Target, a type II bacterial toxin-antitoxin system ParE-like toxin domain-containing protein (residues unprefixed): MTKITNILQTPTFKKAVKKLHKNQKTDLDNAIRALMEDPHLGEQKKGDLFFLRVHKFKMVKQLTLLGYSYEDGTVTLELIALGSHENFYRDMKKIY

Starting antibody Fv (heavy chain H:, light chain L:, each numbered sequentially): VH: QVQLQESGPGLVKPSETLSLTCTVSGFSVRRGRWHWVRQAPGKGLEWLGVILGGGFTKYNTPFTSRLTISVDTSKNQFSLKLSSVTAADTAVYYCARRRQFSLAHWGQGTLVTVSS VL: EIVLTQSPDFQSVTPKEKVTITCRASQSIDTYLHWYQQKPDQSPKLLIKHATTLESGIPSRFSGSGSGTDFTLTINSLEAEDAATYYCQQADSNPYTFGQGTKLEIK

Predicted complex (target, then binder):
Amino acid sequence: MTKITNILQTPTFKKAVKKLHKNQKTDLDNAIRALMEDPHLGEQKKGDLFFLRVHKFKMVKQLTLLGYSYEDGTVTLELIALGSHENFYRDMKKIY
Amino acid sequence: QVQLQESGPGLVKPSETLSLTCTVSGFSVRRGRWHWVRQAPGKGLEWLGVILGGGFTKYNTPFTSRLTISVDTSKNQFSLKLSSVTAADTAVYYCARRRQFSLAHWGQGTLVTVSS
Amino acid sequence: EIVLTQSPDFQSVTPKEKVTITCRASQSIDTYLHWYQQKPDQSPKLLIKHATTLESGIPSRFSGSGSGTDFTLTINSLEAEDAATYYCQQADSNPYTFGQGTKLEIK
């Protein structure tokens, strides 16, 4: 199993992270570590967003979606978007 | 490894539709983010648009009325149609795959000449 | 739309010399800038991603630096095979845009 050693963030993801408080960043860091251990953990999306996997986790008791992509056999995880269910898919269209 | 190959007619008459296909091997077109970029002779690179494997598109503003990008998952291909062409559309057309946020894989390019 | 301006447009260079190419963005693009090399009659080839990260398989004589609006591509000992046109490209926002290119020739 290829080990993830590189994390890249989109501009949209970076902006979302800058808005987080310290305890939220802790929960996010734990979620990212889980994806580094198993990059297939997130649900692969269908339809227009088939490139995207979404990992659901609790960020200070709030269900949060972490959108990312991963190509099998590589060491890089691309963090694409972060948000609540209501805003997540709307914000994804702004990236593209 | 991912490979991309452009194909299509090299000569198109003015006012007609330019149509190109990019054949993808080594990667499922459904899982990718696929771009078209062109380069007029002696000029720089111009981004035309992107299609996600599921069909969502985004086009560069000057092309929104003339450009259509589509995906055929059964053939593992994506395609470009540019309507109402003029001599200004003469260029080498490249297909490319976005990896993370850079264009890491490119086809070899195909020249399309718009001439009467 | 974000305009990228490269400098110089053209440079004739002796082998083994250090070459510096700059790219200036019309607004901050953080580190979302990439560099491509294009040899005659070939497709562009990714050299540097995210301003500073060397793409796998690219010789270590290539390096990138900068953030915000000012970026630099450096070739620390030019080889004859480096004769090409170099483009910067921003991926901060749509539409993606390229610099006008810098053509390097070998003396």

All structures here are computed models, and every binding outcome is a prediction drawn from them rather than a measurement.

## Design 1: H:Arg30Ile + H:Phe56Gln

When H:Arg30Ile + H:Phe56Gln is introduced into the starting design, predicted binding declines. Originally, H:Arg30 in CDR-H1 rests against Phe50, and H:Phe56 in CDR-H2 lies against Asp48, Lys93 and Tyr96. The variant cannot be placed reliably on the target, so its contacts are unknown, and neither replacement can be blamed alone. The starting design remains the current lead.

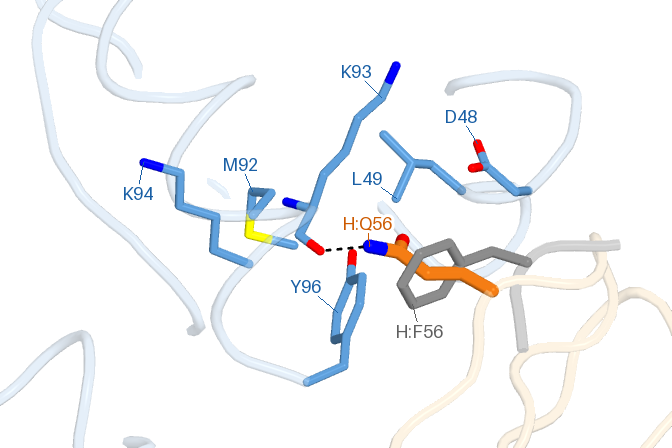
H:Phe56Gln near Asp48, Lys93 and Tyr96, with the old side chain gray, the new one orange and target residues blue. In every panel, a dashed line is a polar contact in that particular model; the text counts only contacts that most of the models share.

## Design 2: H:Phe27Val

The predicted effect of H:Phe27Val on binding is negative. H:Phe27 only grazes Glu71, and the variant has no dependable pose, so contacts do not explain the loss. The ring may support the shape of CDR-H1 in a way the smaller valine cannot.

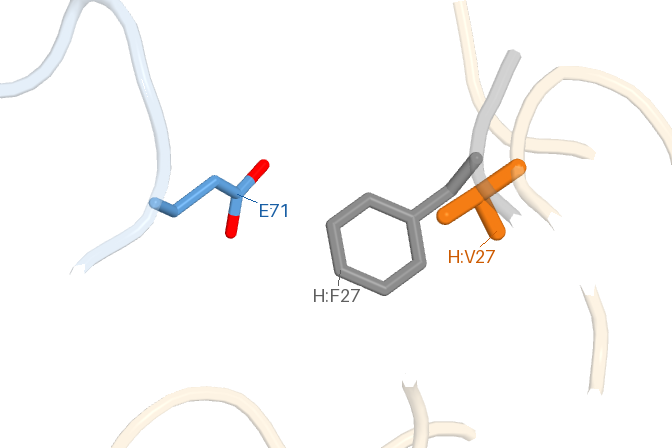
H:Phe27Val beside the target's Glu71.

## Design 3: H:Arg98Ser

H:Arg98Ser is predicted to be about neutral for binding, relative to the current lead. The CDR-H3 arginine forms a salt bridge with Glu78 and leans on Tyr96, whereas serine makes no lasting contact. H:Arg31 also leaves Phe50, and H:Phe101 leaves Leu8. These losses may be tolerable because H:Arg33 still pairs with Glu78. The replacement is not carried forward.

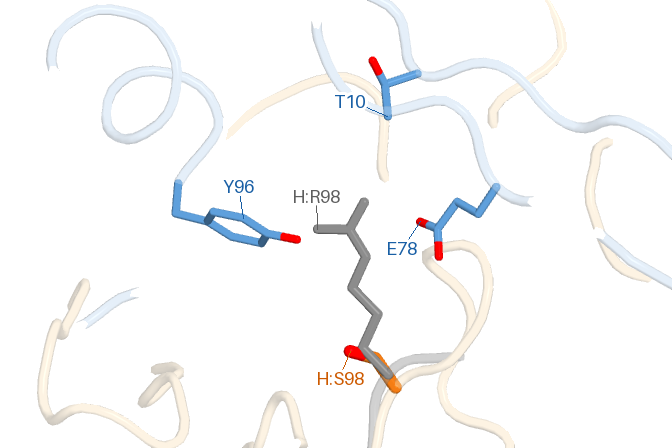
H:Arg98Ser with Thr10, Glu78 and Tyr96.

## Design 4: H:Phe101Tyr + L:Tyr32Gln

In modelled binding, the H:Phe101Tyr + L:Tyr32Gln variant is impaired. In the current lead, H:Phe101 in CDR-H3 touches Leu8, while L:Tyr32 in CDR-L1 covers Gln9, Thr10 and Pro11 and hydrogen-bonds to the backbone of the first two. No trustworthy pose emerges for the variant. Losing the light-chain ring could be costly, as could adding a hydroxyl near Leu8, but this design cannot separate the two.

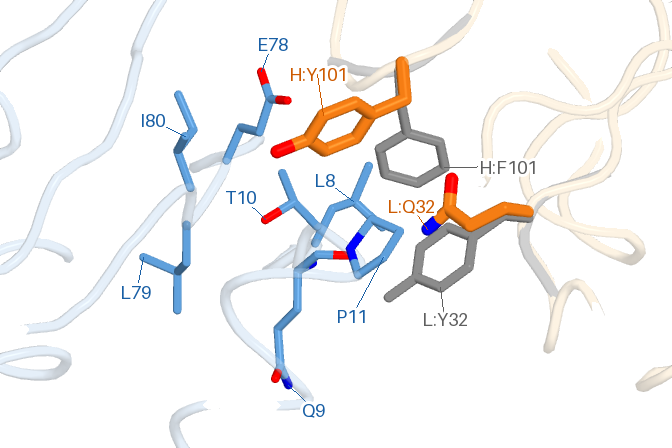
H:Phe101Tyr + L:Tyr32Gln laid onto the earlier pose, near Leu8, Gln9, Thr10 and Pro11.

## Design 5: H:Leu52Ile + H:Gly55Arg

When H:Leu52Ile + H:Gly55Arg enters the current lead, computed binding declines. Both positions are in CDR-H2, where H:Leu52 nestles against Phe51 and Tyr96 and H:Gly55 just reaches Asp48. The variant's placement is uncertain. Isoleucine's earlier branching may fit the aromatic rings poorly, or the loop may not accommodate arginine in place of glycine.

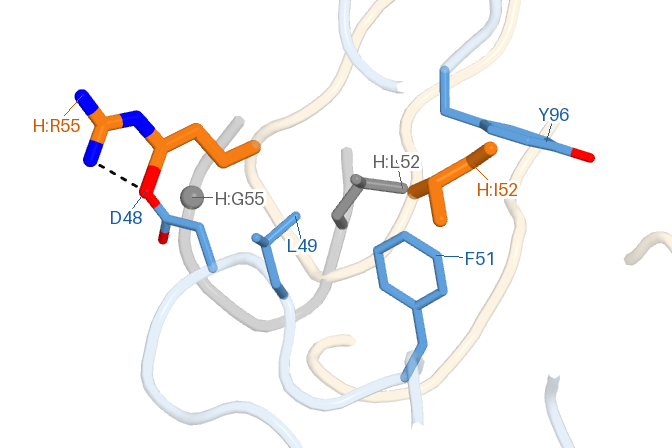
H:Leu52Ile + H:Gly55Arg with Asp48, Phe51 and Tyr96.

## Design 6: H:Phe101His

The effect of H:Phe101His on predicted binding is negative. Phenylalanine offers Leu8 a nonpolar surface, and the more polar histidine is plausibly a poorer partner. This is an inference, since the variant yields no reliable complex.

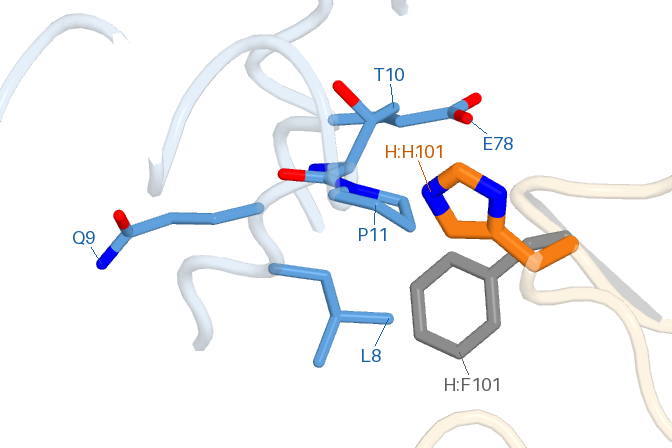
H:Phe101His superimposed on the earlier pose, near Leu8, Thr10 and Glu78.

## Design 7: H:Phe56Arg

H:Phe56Arg is expected to benefit binding, relative to the current lead. Arginine keeps the packing against Asp48, Lys93 and Tyr96 and adds hydrogen bonds to the backbone of Met92, Lys93 and Ile95. Its own backbone bonds to Asp48. The guanidinium group probably suits the carbonyls exposed at the end of the target's last helix, to which a phenyl ring cannot donate hydrogen bonds.

Further hydrogen bonds involving backbone link H:Gly55 to Asp48, H:Thr57 to Tyr96 and H:Gln100 to Thr76, although H:Leu52 loses Phe51. This design becomes the current lead.

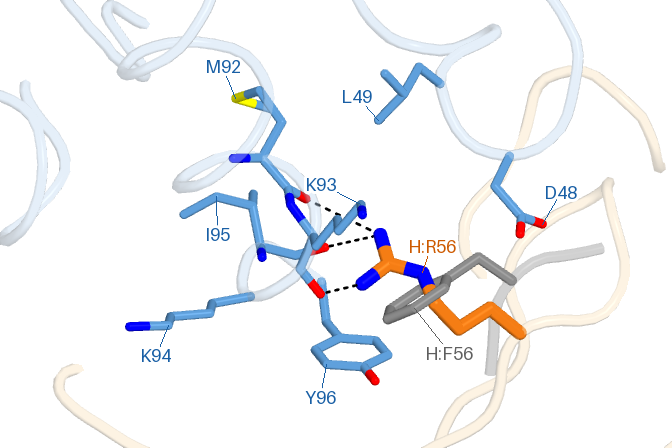
H:Phe56Arg among Asp48, Met92, Lys93, Ile95 and Tyr96.

## Design 8: H:Arg33Trp

The H:Arg33Trp variant is impaired in predicted binding. This CDR-H1 arginine lies against Phe51 and forms a salt bridge with Glu78. Tryptophan reaches Phe50, Phe51 and Tyr96 but gives up the charge pair. H:Leu52 gains contact with Phe50 as H:Arg30 and H:Arg31 lose it, and H:Val50 leaves Tyr96. The added aromatic packing apparently does not repay these losses.

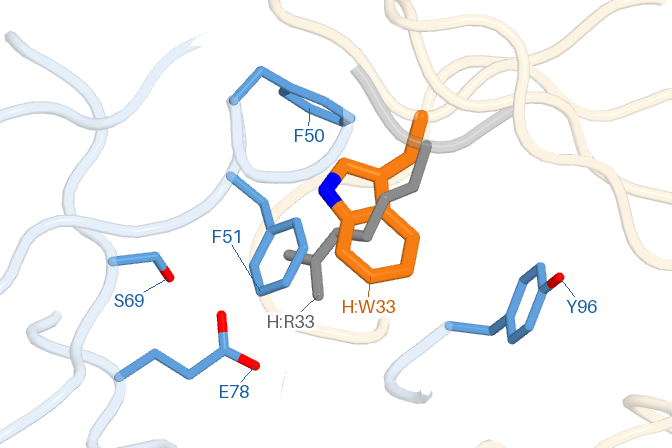
H:Arg33Trp with Phe50, Phe51, Glu78 and Tyr96.

## Design 9: H:Gly54Ala

When H:Gly54Ala is introduced into the current lead, modelled binding declines. The CDR-H2 glycine hydrogen-bonds to Asp48 through its backbone, while alanine instead presses against Gly47 and Asp48. Also lost are the H:Arg33 salt bridge to Glu78, the H:Arg56 bond to Ile95 and the L:Tyr32 packing on Gln9. The methyl group may nudge the wider interface out of position.

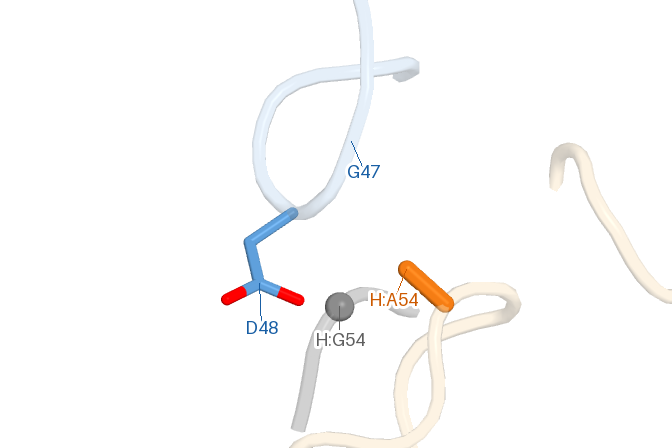
H:Gly54Ala next to Gly47 and Asp48.

## Design 10: H:Gly53Ala

The computed effect of H:Gly53Ala on binding is strongly negative. H:Gly53 makes only glancing contact with Asp48, and the variant has no credible pose, so direct contacts do not account for so large a drop. CDR-H2 may lack room for a side chain here, or need a backbone conformation that favors glycine.

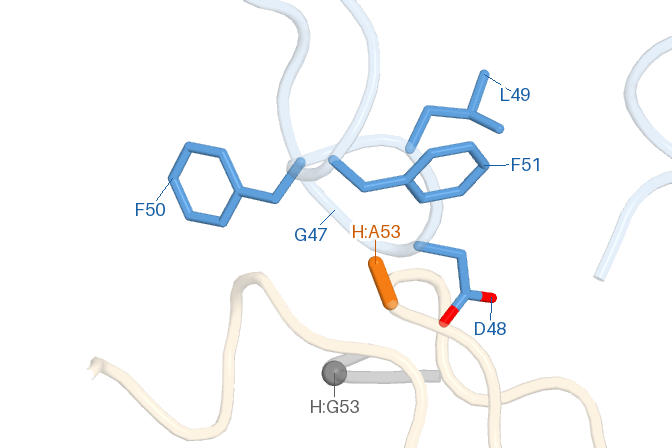
H:Gly53Ala laid onto the earlier pose, beside the target stretch from Gly47 to Phe51.

## Design 11: H:Phe101Leu

Relative to the current lead, H:Phe101Leu is predicted to be beneficial for binding. Phenylalanine in that lead touches Leu8, Gln9, Thr10 and Glu78, while leucine touches only Leu8 and Thr10. Elsewhere H:Leu52 trades Asp48 for Phe51, H:Val50 leaves Tyr96, and H:Arg56 loses its backbone bond to Asp48. The contacts alone do not explain the gain, but a smaller side chain that stays nonpolar may fit more comfortably. This design becomes the current lead, retaining H:Phe56Arg.

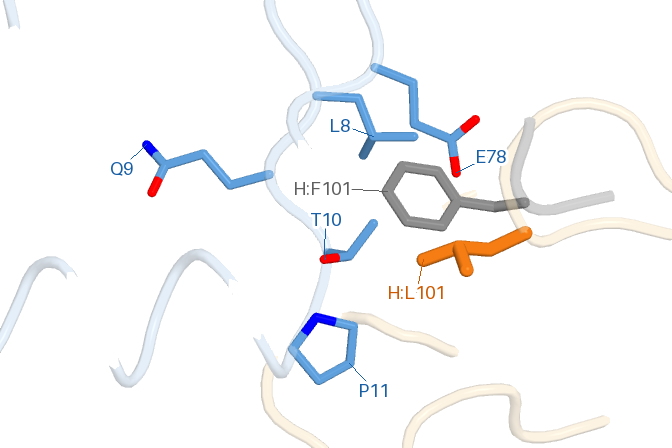
H:Phe101Leu with Leu8, Gln9, Thr10 and Glu78.

## Design 12: H:Arg56Asp

Predicted binding is impaired in the H:Arg56Asp variant. In the current lead, arginine forms a salt bridge with Asp48, alongside its packing and its bonds to the Met92, Lys93 and Ile95 backbone. Aspartate loses all of these and puts a negative charge near Asp48, which probably repels it. A regained salt bridge between H:Arg98 and Glu78 does not rescue the design.

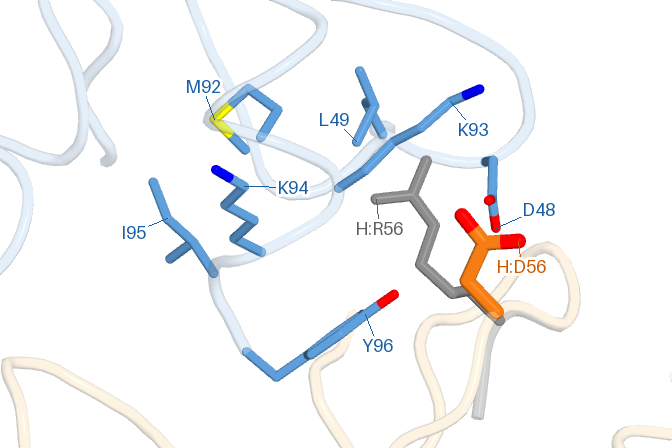
H:Arg56Asp near Asp48, Met92, Lys93 and Ile95.

## Design 13: H:Arg97Lys

When H:Arg97Lys is made in the current lead, predicted binding declines sharply. Either residue at this CDR-H3 position forms a salt bridge with Glu71, and the variant even gains contacts elsewhere, so the contacts leave the result unexplained. Arginine's broader hydrogen-bonding group may provide geometry or loop support that lysine cannot.

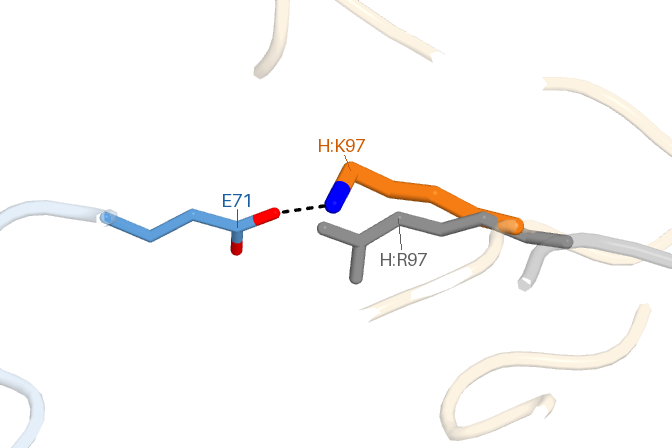
H:Arg97Lys beside Glu71.

## Design 14: H:Arg33Lys

The modelled effect of H:Arg33Lys on binding is strongly negative. Lysine stays against Phe51 but loses the Glu78 salt bridge despite its charge. H:Leu52 also parts from Tyr96, and H:Gln100 from Glu78. Together with the tryptophan variant, this suggests that the site favors arginine's reach and shape. Tryptophan's extra packing may explain why it costs less.

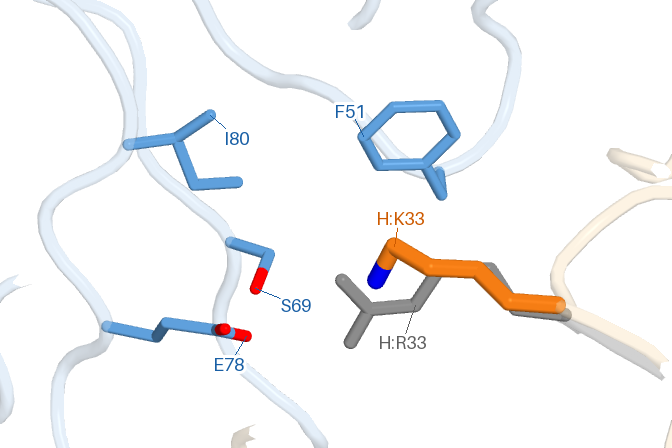
H:Arg33Lys with Phe51, Ser69, Glu78 and Ile80.

## Design 15: H:Leu101Ile + L:Asn94Leu

H:Leu101Ile + L:Asn94Leu is expected to be beneficial for binding, relative to the current lead. Isoleucine keeps the Leu8 contact and exchanges Thr10 for Glu78. In CDR-L3, L:Asn94 hardly reaches Tyr96, whereas leucine settles against it. H:Val50 regains Tyr96, H:Leu52 regains Asp48, and H:Gln100 leaves Leu8, while H:Arg56 swaps its Asp48 salt bridge for a backbone hydrogen bond. Better nonpolar cover around Tyr96 is a plausible cause, but neither replacement is tested alone. Both are kept.

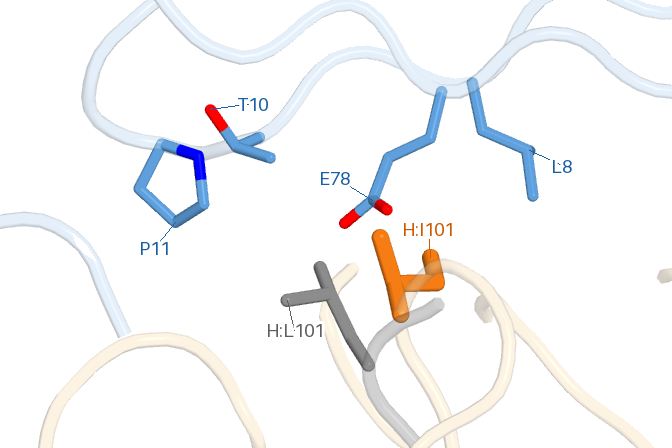
H:Leu101Ile with Leu8, Thr10 and Glu78.

## The final lead

Design 15 is the best overall, with predicted binding far better than the start and a confidently modelled interface. Relative to the start, it carries H:Phe56Arg + H:Phe101Ile + L:Asn94Leu.

Final sequence: VH: QVQLQESGPGLVKPSETLSLTCTVSGFSVRRGRWHWVRQAPGKGLEWLGVILGGGRTKYNTPFTSRLTISVDTSKNQFSLKLSSVTAADTAVYYCARRRQISLAHWGQGTLVTVSS VL: EIVLTQSPDFQSVTPKEKVTITCRASQSIDTYLHWYQQKPDQSPKLLIKHATTLESGIPSRFSGSGSGTDFTLTINSLEAEDAATYYCQQADSLPYTFGQGTKLEIK

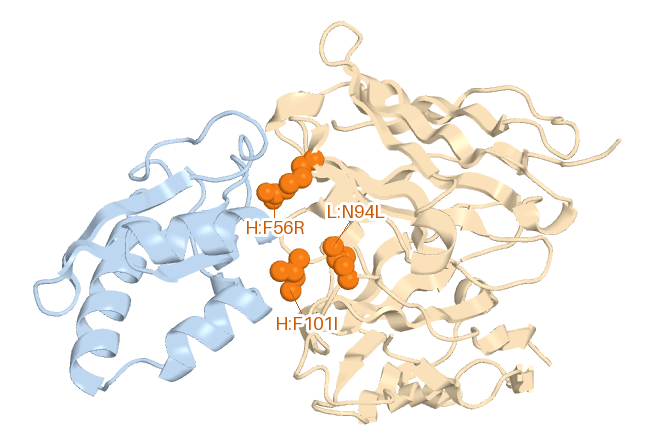
The whole final complex, with the target pale blue, the binder pale orange and side chains that differ from the start as orange spheres.

## What this target wants

The predictions favor arginine at three positions: H:Arg33 against Phe51 and Glu78, H:Arg97 at Glu71, and H:Arg56 between Asp48 and the backbone of Met92, Lys93 and Ile95. Charge alone appears insufficient, since lysine is very costly at H:33 and H:97. H:Arg98 is more forgiving and tolerates serine.

They also favor an aliphatic side chain, leucine or isoleucine, at H:101 against Leu8. The best model surrounds Tyr96 with nonpolar groups from H:Val50, H:Leu52 and L:Leu94, and keeps L:Tyr32 along Gln9 to Pro11, although their individual contributions are not isolated.

The predictions argue for keeping H:Gly53, H:Gly54 and H:Phe27, however modest their contacts look. They argue against aspartate at H:56, histidine at H:101, and trading the H:Arg33 salt bridge for aromatic bulk.